Reshaping a nanobody against fungal Som1

The surface this nanobody covers on its target, the fungal mitochondrial export protein Som1, consists mainly of strands and a neighboring helical stretch, mixing hydrophobic side chains with acidic ones. Every structure and binding outcome here is predicted by computer, and none is measured.

Target sequence: MAPPIETFHPARLQQHVQHHANGKLRKPPVDLKQCELKELLQYECDLRGPKEDPRSKIVCEPVLRLFRQCANGLMVETTSWEDIHDR

Starting nanobody: DVQLQESGGGSVQAGGSLTLSCTASGLISRALLMGWYRQAPGKERELIATISRGGLTVYKDSVQGRFIITRDNTGDNTKSTVTLQMNRLKPEDTAVYYCNTYDTLRKRHTWGQGTRVTVSS

Predicted starting complex, target first:
């Protein structure tokens, strides 16, 4: 059995984006609230029906996601984070 | 949860115009994308226009240029009103029109109760 992927609550997204994948701290620090809010319209395609059934088909639908584009080039999906920090 | 309140609709002669309105109240993430679907008798419900909270619009080809979707976000970002201006109406536009929101995080649609539009030849 493969080990589980580590997860965290969206409220800690700001903390998690401070580090590179190798654990080193980003310099300068990232403040998501200072990054530019972007809307991206995406199309999400998923199998509709059991995967064993040859009649199951891929269906796509529009999905809007929010991202923060930071000055250092970092792009972070923030849809859930924005909800927590909005009324 | 998101609450939807629809208004508008009715009967009009071919070539006429009607305006539909829909107000959504709730969290920003539950109404990022709003739009209008329609369902004619014996047909499946079809998407005709969408608009994002930031004003990005997409139209079905058959209504492009005739229908105009607009959106106003008021009340501390807890309310959004979407308006569908329908111009140069044709008999084939006759349908029940449904306001819709899509909750991106929960992958769930919320539907209005439907507003009948009838276009006479």
């Amino acid at each position: 059995m493969a080990p589980p992927i580590e997860t965290f609550h969206p409220a800690r997204l700001q903390q998690h984006v401070q580090h590179h994948a190798n654990g080193k701290l980003r310099k300068p620090p990232v403040d998501l609230k200072q990054c530019e809010l972007k809307e991206l319209l995406q199309y999400e395609c998923d199998l509709r029906g059991p995967k064993e059934d040859p009649r199951s088909k891929i269906v796509c639908e529009p999905v809007l996601r929010l991202f923060r584009q930071c000055a250092n080039g970092l792009m972070v999906e923030t849809t859930s984070w924005e909800d927590i920090h909005d009324r | 949860d998101v609450q939807l309140q629809e208004s508008g609709g009715g009967s009009v002669q071919a070539g006429g115009s009607l305006t539909l309105s829909c107000t959504a109240s709730g969290l920003i993430s539950r109404a990022l994308l709003m739009g209008w679907y329609r369902q004619a008798p014996g047909k499946e419900r079809e998407l005709i226009a969408t608009i994002s909270r930031g004003g990005l619009t997409v139209y079905k080809d058959s209504v492009q240029g005739r229908f105009i979707i607009t959106r106003d976000n008021t009340g501390d970002n807890t309310k959004s009103t979407v308006t569908l201006q329908m111009n140069r109406l044709k008999p084939e536009d006759t349908a029940v029109y449904y306001c819709n929101t899509y909750d991106t995080l929960r992958k769930r649609h919320t539907w209005g109760q439907g507003t009948r539009v009838t276009v006479s030849s």

Numbering runs sequentially along each chain, without an antibody scheme. Each step changes the running best, initially the starting nanobody. Changed residues always belong to the binder, whose three binding loops are CDR1, CDR2 and CDR3.

Problem: In step 1, CDR2's Val58 grazes target Leu41, and CDR3's Thr104 hydrogen-bonds to the backbone of target Leu64. Should I prioritize p.Val58Glu/p.Thr104Val?

Solution: No, predicted binding falls, so the start stays. No reliable pose emerges. Valine resembles threonine in shape but lacks its hydroxyl, so the lost hydrogen bond is one suspect; a charge beside leucine is another.

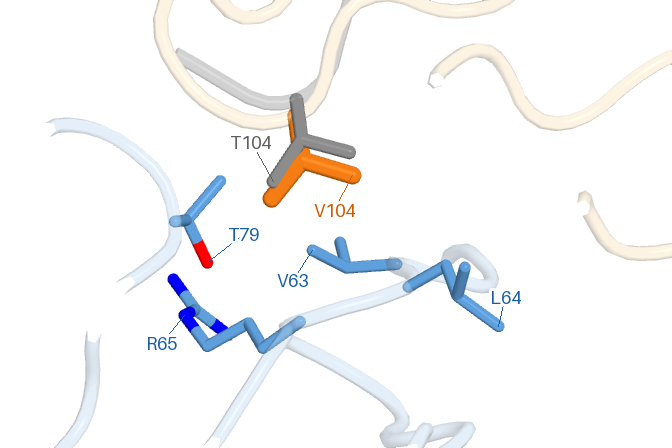
The p.Thr104Val change (old side chain gray, new orange), overlaid on the earlier pose near target Val63, Leu64, Arg65 and Thr79 (blue). Dashes in these pictures mark polar contacts in a single prediction; some don't hold up in repeat predictions, and the text doesn't count them.

Problem: In step 2, CDR1's Leu32 rests on target Leu64 and Leu66, while CDR2's Arg53 brushes target Glu39. Does p.Leu32Gln/p.Arg53Pro compromise binding?

Solution: Yes, it is predicted to, and is dropped. The placement is uncertain, but glutamine may pack less well, or proline may constrain CDR2 awkwardly.

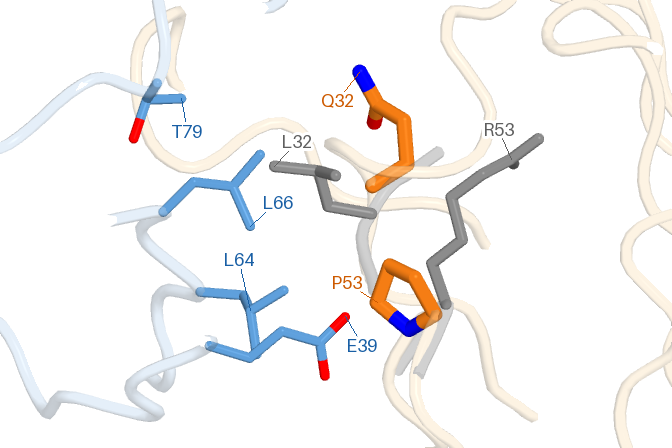
The p.Leu32Gln/p.Arg53Pro changes, overlaid on the earlier pose near target Glu39, Leu64 and Leu66.

Problem: In step 3, CDR1's Leu33 touches target Pro62, and CDR3's Leu105 lies against target Thr79 and Ser80. With p.Leu33Val/p.Leu105Met, would binding remain the same?

Solution: No, it is expected to decrease, so neither change stays. There is no trustworthy pose. Both replacements are hydrophobic, which suggests that shape matters at one or both positions.

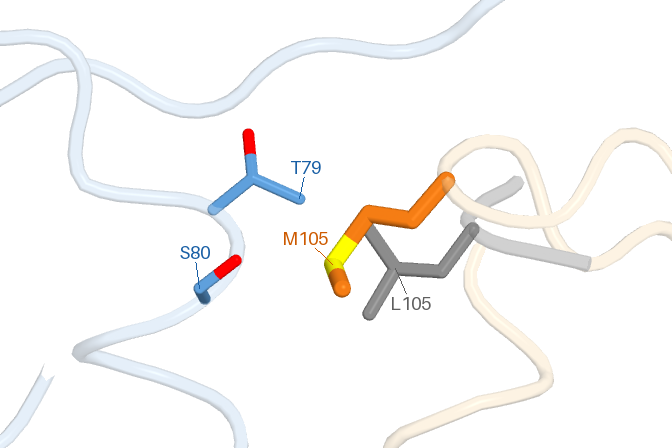
The p.Leu105Met change with target Thr79 and Ser80.

Problem: Step 4 alters binder Leu33, on target Pro62, and binder Val58, at the edge of target Leu41. Does p.Leu33Asp/p.Val58Phe deserve priority?

Solution: No, modelled binding falls, and the pair is set aside. Its position is unresolved. Burying aspartate on a hydrophobic patch is generally costly, though phenylalanine could also be too bulky.

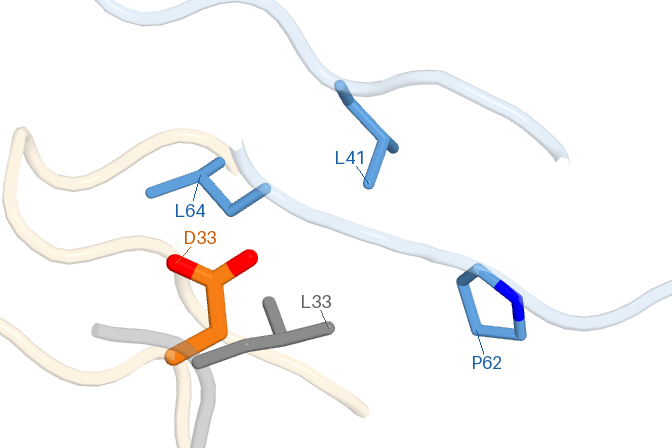
The p.Leu33Asp change, overlaid on the earlier pose near target Leu41, Pro62 and Leu64.

Problem: In step 5, binder Leu32 contacts target Leu64 and Leu66, and CDR3's Lys107 forms a salt bridge with target Glu44. Does p.Leu32Tyr/p.Lys107Ala compromise binding?

Solution: Yes, in the prediction, so the start remains. No dependable pose results. Alanine cannot make the salt bridge, and tyrosine's rigid ring may fit poorly.

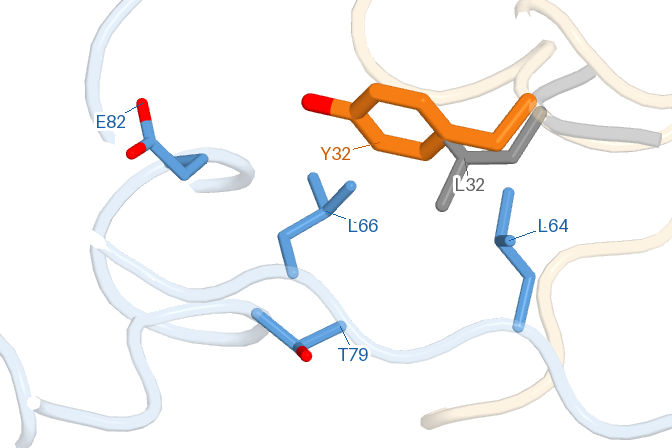
The p.Leu32Tyr change with target Leu64, Leu66, Thr79 and Glu82.

Problem: In step 6, CDR2's Gly54 hydrogen-bonds through its backbone to target Glu39, and binder Val58 skims target Leu41. Would p.Gly54Ala/p.Val58Glu leave binding the same?

Solution: No, computed binding decreases, and the pair is discarded with its pose unsettled. Alanine may restrict the loop's backbone, but Glu58 also appears in step 1's loss and could be responsible.

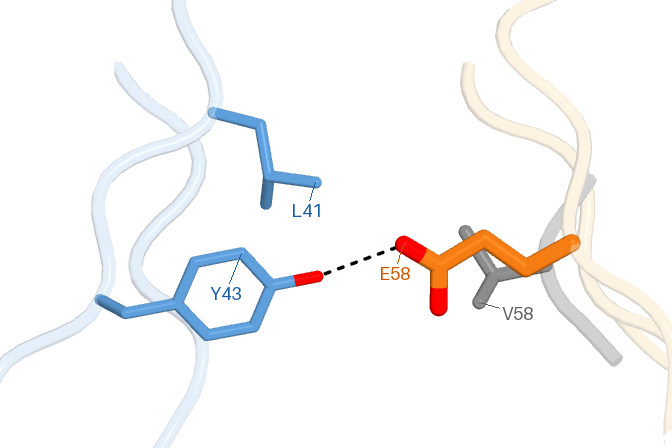
The p.Val58Glu change with target Leu41 and Tyr43.

Problem: Step 7 replaces binder Leu32, against target Leu64 and Leu66, and binder Leu33, against target Pro62. Should I prioritize p.Leu32Arg/p.Leu33Ile?

Solution: There is no particular reason to; predicted binding is about unchanged, and the start stays. Arg32 keeps target Leu66 and forms a salt bridge with target Asp86, while Ile33 shifts to target Leu64. Binder Tyr102 gains target Pro62, but binder Leu105 leaves target Thr79 and Ser80. Gains and losses seem to cancel.

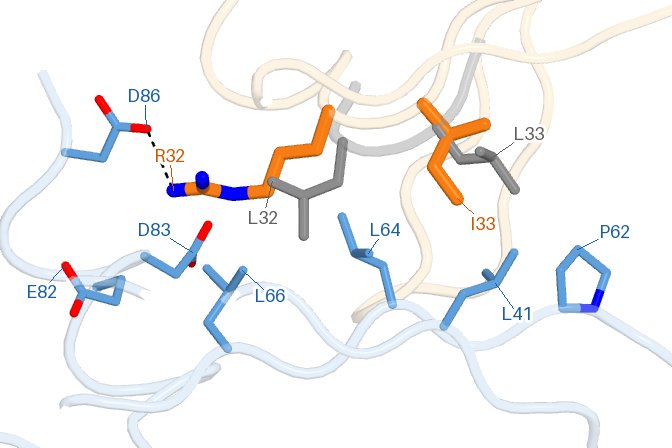
The p.Leu32Arg/p.Leu33Ile changes with target Pro62, Leu64, Leu66 and Asp86.

Problem: In step 8, CDR3's Tyr102 leans on target Val63, while its Arg108 has no lasting contact. Does p.Tyr102Arg/p.Arg108Glu compromise binding?

Solution: No, it is a predicted improvement and becomes the running best. Arg102 retains target Val63 and forms salt bridges with target Glu44 and Glu61, and binder Arg30 gains one with target Asp83. Charge matching plausibly helps, although Glu108, still without a steady partner, could contribute indirectly.

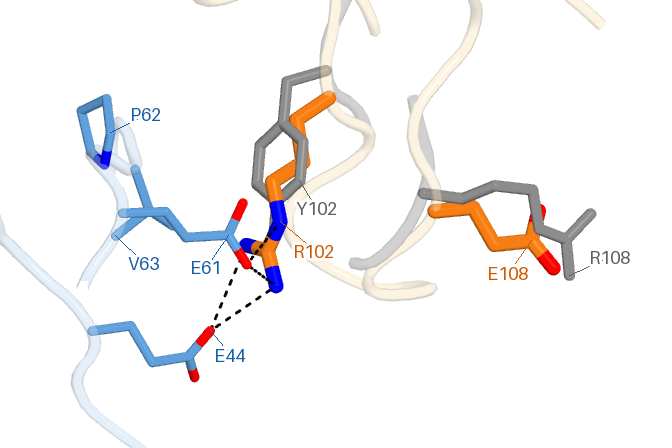
The p.Tyr102Arg/p.Arg108Glu changes with target Glu44, Glu61 and Val63.

Problem: In step 9, binder Arg102 pairs with target Glu44 and Glu61, and binder Leu105 covers target Thr79, Ser80 and Asp83. Would binding hold steady with p.Arg102Leu/p.Leu105Arg?

Solution: No, it is predicted to drop sharply, so neither is kept. No convincing pose appears. Leu102 offers the glutamates no polar partner, and Arg105 may disturb packing on the helix.

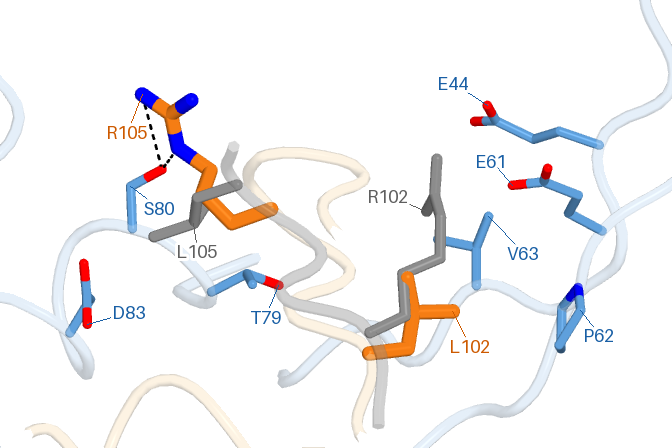
The p.Arg102Leu/p.Leu105Arg changes with target Glu44, Glu61, Thr79, Ser80 and Asp83.

Problem: In step 10, binder Val58 sits against target Leu41, and binder Arg102 bridges target Glu44 and Glu61. Is p.Val58Ile/p.Arg102Tyr worth prioritizing?

Solution: No, expected binding falls, and step 8's design stays. With the pose in doubt, the cost could lie in giving up salt bridges, in isoleucine's shape, or both.

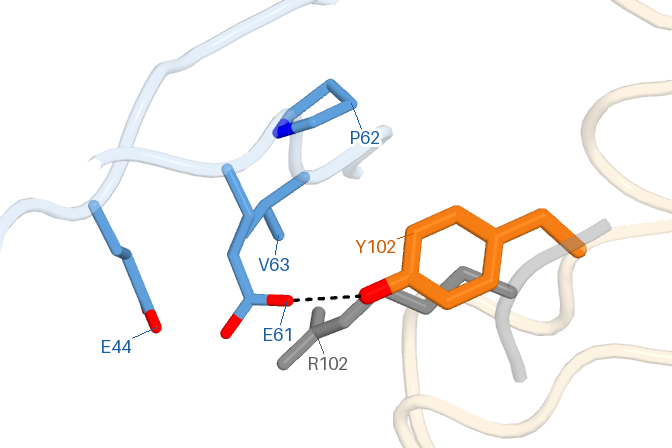
The p.Arg102Tyr change with target Glu44, Glu61, Pro62 and Val63.

Problem: In step 11, CDR1's Arg30 makes a salt bridge with target Asp83, and binder Val58 touches target Leu41. Does p.Arg30Lys/p.Val58Leu compromise binding?

Solution: No, modelled binding improves, making this the running best. Lys30 only grazes target Asp83, but Leu58 reaches target Pro62, and binder Lys107 gains a salt bridge with target Asp46. Leucine's reach may suit this hydrophobic patch, though the two changes cannot be separated.

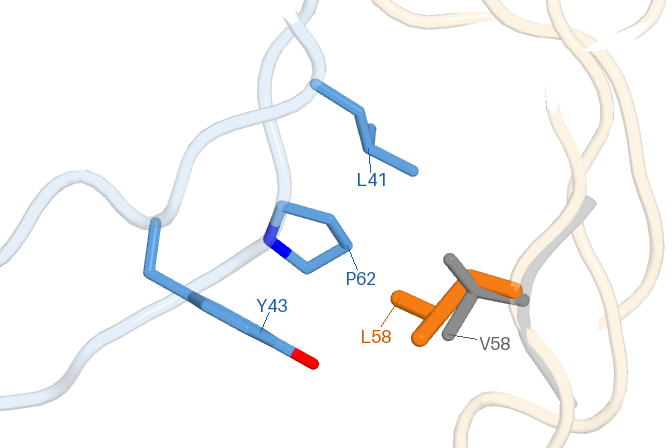
The p.Val58Leu change with target Leu41, Tyr43 and Pro62.

Problem: In step 12, CDR2's Leu56 rests against target Glu39, and its Leu58 against target Pro62. Would p.Leu56Arg/p.Leu58Val leave binding the same?

Solution: No, computed binding decreases greatly, and both leucines stay. Arg56 hardly meets target Glu39 despite their opposite charges, and Val58 has no stable contact. Binder Lys107 gains target Glu44, but binder Leu33 loses target Leu41 and Val63, and framework Leu47 loses target Pro62. The hydrophobic cluster appears to loosen.

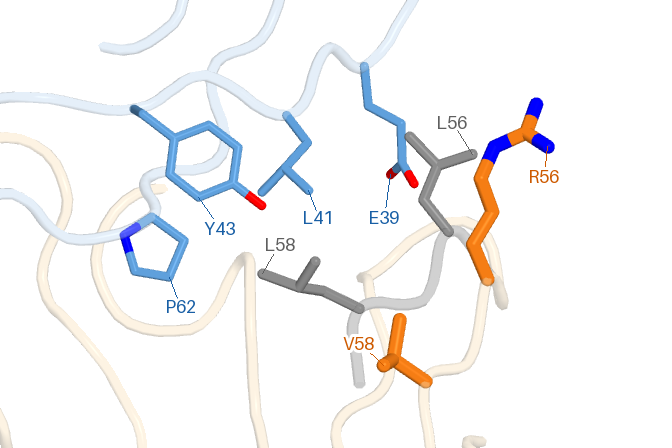
The p.Leu56Arg/p.Leu58Val changes with target Glu39, Leu41, Tyr43 and Pro62.

Problem: In step 13, binder Leu56 touches target Glu39, and binder Leu105 spans target Thr79, Ser80 and Asp83. Should I prioritize p.Leu56Phe/p.Leu105Ile?

Solution: No, predicted binding falls, so the running best stands. Phe56 still meets target Glu39, while Ile105 keeps target Ser80 and Asp83 but loses Thr79. Branching nearer the backbone may fit the helix less well, though phenylalanine could share the blame.

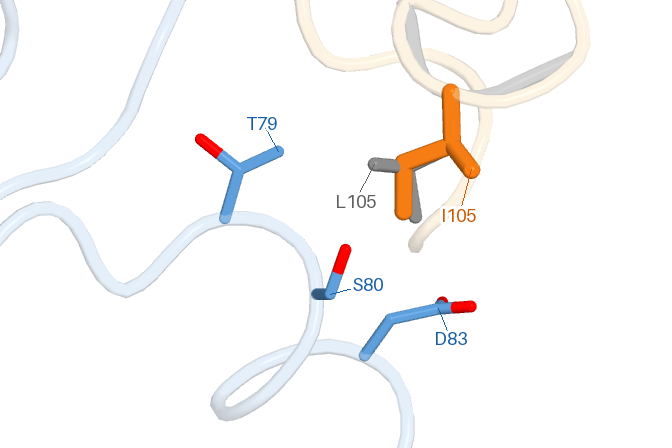
The p.Leu105Ile change with target Thr79, Ser80 and Asp83.

Problem: In step 14, binder Gly54's backbone bonds to target Glu39, and binder Arg102 pairs with target Glu44 and Glu61. Does p.Gly54Met/p.Arg102Tyr compromise binding?

Solution: Yes, severely in the prediction, and it is dropped. Met54 keeps the backbone bond and packs against target Leu37 and Glu39, but Tyr102 finds no steady partner. Binder Leu33 loses target Pro62, and binder Leu56 loses target Glu39. The new packing apparently cannot offset these losses.

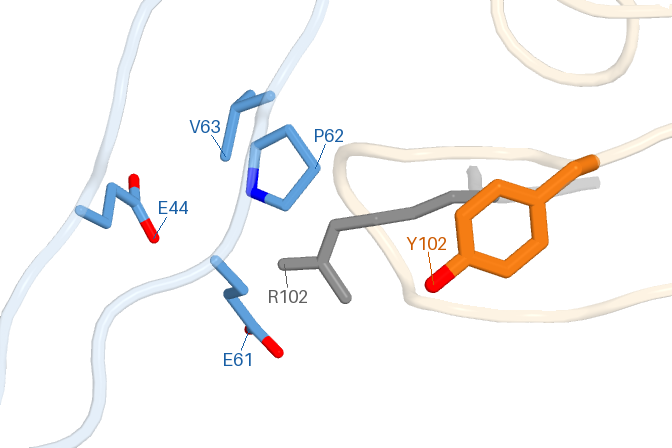
The p.Arg102Tyr change with target Glu44, Glu61, Pro62 and Val63.

Problem: In step 15, binder Arg53 lightly touches target Glu39, and CDR3's His109 hydrogen-bonds to target Glu61. Would binding remain the same with p.Arg53Tyr/p.His109Arg?

Solution: No, a large decrease is expected, so step 11's design stays. No credible pose explains it. Arginine may miss histidine's bonding geometry, or Arg53 may matter more than its slight contact suggests.

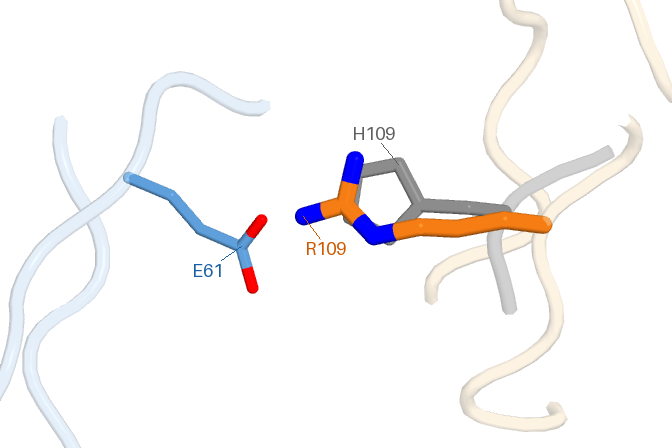
The p.His109Arg change, overlaid on the earlier pose near target Glu61.

Problem: In step 16, CDR1's Ala31 has no persistent contact, while binder Arg102 bridges target Glu44 and Glu61 and touches target Val63. Should I prioritize p.Ala31Ile/p.Arg102Tyr?

Solution: Yes, predicted binding rises, and both changes are kept. Ile31 packs against target Thr79 and Asp83, and Tyr102 hydrogen-bonds to target Glu61. Binder Ser29 gains a hydrogen bond to target Asp86, and binder Lys30 reaches target Leu37 and Glu82. Binder Leu32 loses target Leu64, and binder Leu33 loses target Pro62 and Val63. Since the same return to tyrosine accompanies losses in steps 10 and 14, Ile31 seating CDR1 on the helix is the likelier benefit, though it is never tested alone.

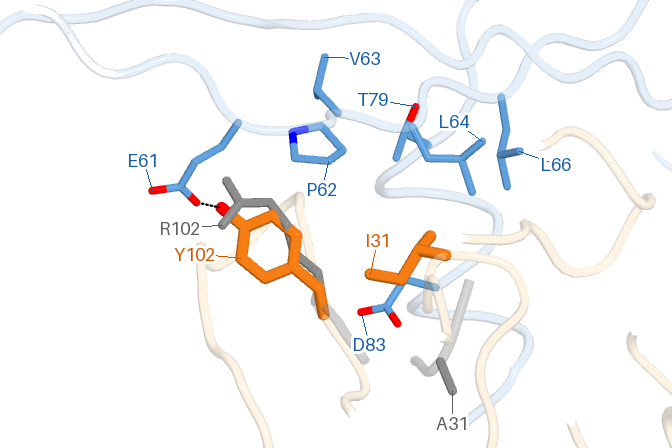
The p.Ala31Ile/p.Arg102Tyr changes with target Glu61, Val63, Thr79 and Asp83.

Step 16 gives the overall best, differing from the start by p.Arg30Lys/p.Ala31Ile/p.Val58Leu/p.Arg108Glu. Its predicted binding is far better than the start's, with moderate confidence in the interface.

Final nanobody: DVQLQESGGGSVQAGGSLTLSCTASGLISKILLMGWYRQAPGKERELIATISRGGLTLYKDSVQGRFIITRDNTGDNTKSTVTLQMNRLKPEDTAVYYCNTYDTLRKEHTWGQGTRVTVSS

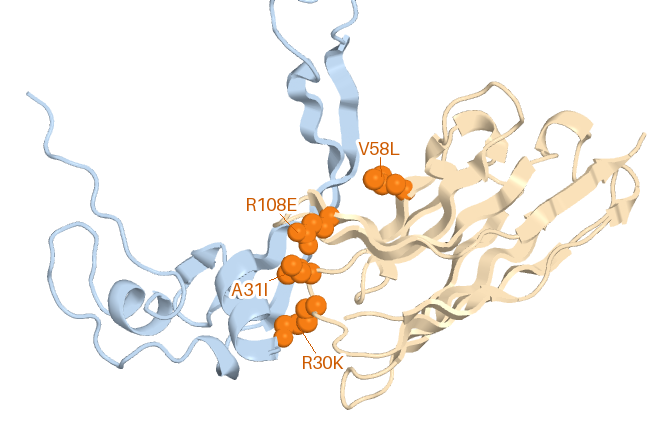
The final complex, with Som1 pale blue, the nanobody pale orange and side chains that differ from the start as orange spheres.

On Som1's strands, the predictions favor aliphatic cover for Leu41, Tyr43, Pro62 and Leu64, supplied by binder leucines at 33, 47, 56 and 58. Hydrogen bonds run alongside, from binder Ser52 and the Gly54 backbone to target Glu39, and from binder Thr104 to target Leu64's backbone. Target Glu61 suits a polar partner at binder position 102, either arginine or tyrosine depending on context, and target Asp46 pairs with binder Lys107.

On the helix, the predictions favor binder Ile31 and Leu105 against target Thr79, Ser80 and Asp83, with binder Ser29, Lys30 and Arg106 supplying hydrogen bonds and positive charge to target Glu82, Asp83 and Asp86.

Because the changes come in pairs, the warnings are tentative. The predictions argue against acidic residues at binder positions 33 and 58, and against replacing binder Arg53, Gly54, Leu56 or Leu105. They also discourage adding arginine merely because an acid is nearby, especially where it displaces a well-packed leucine.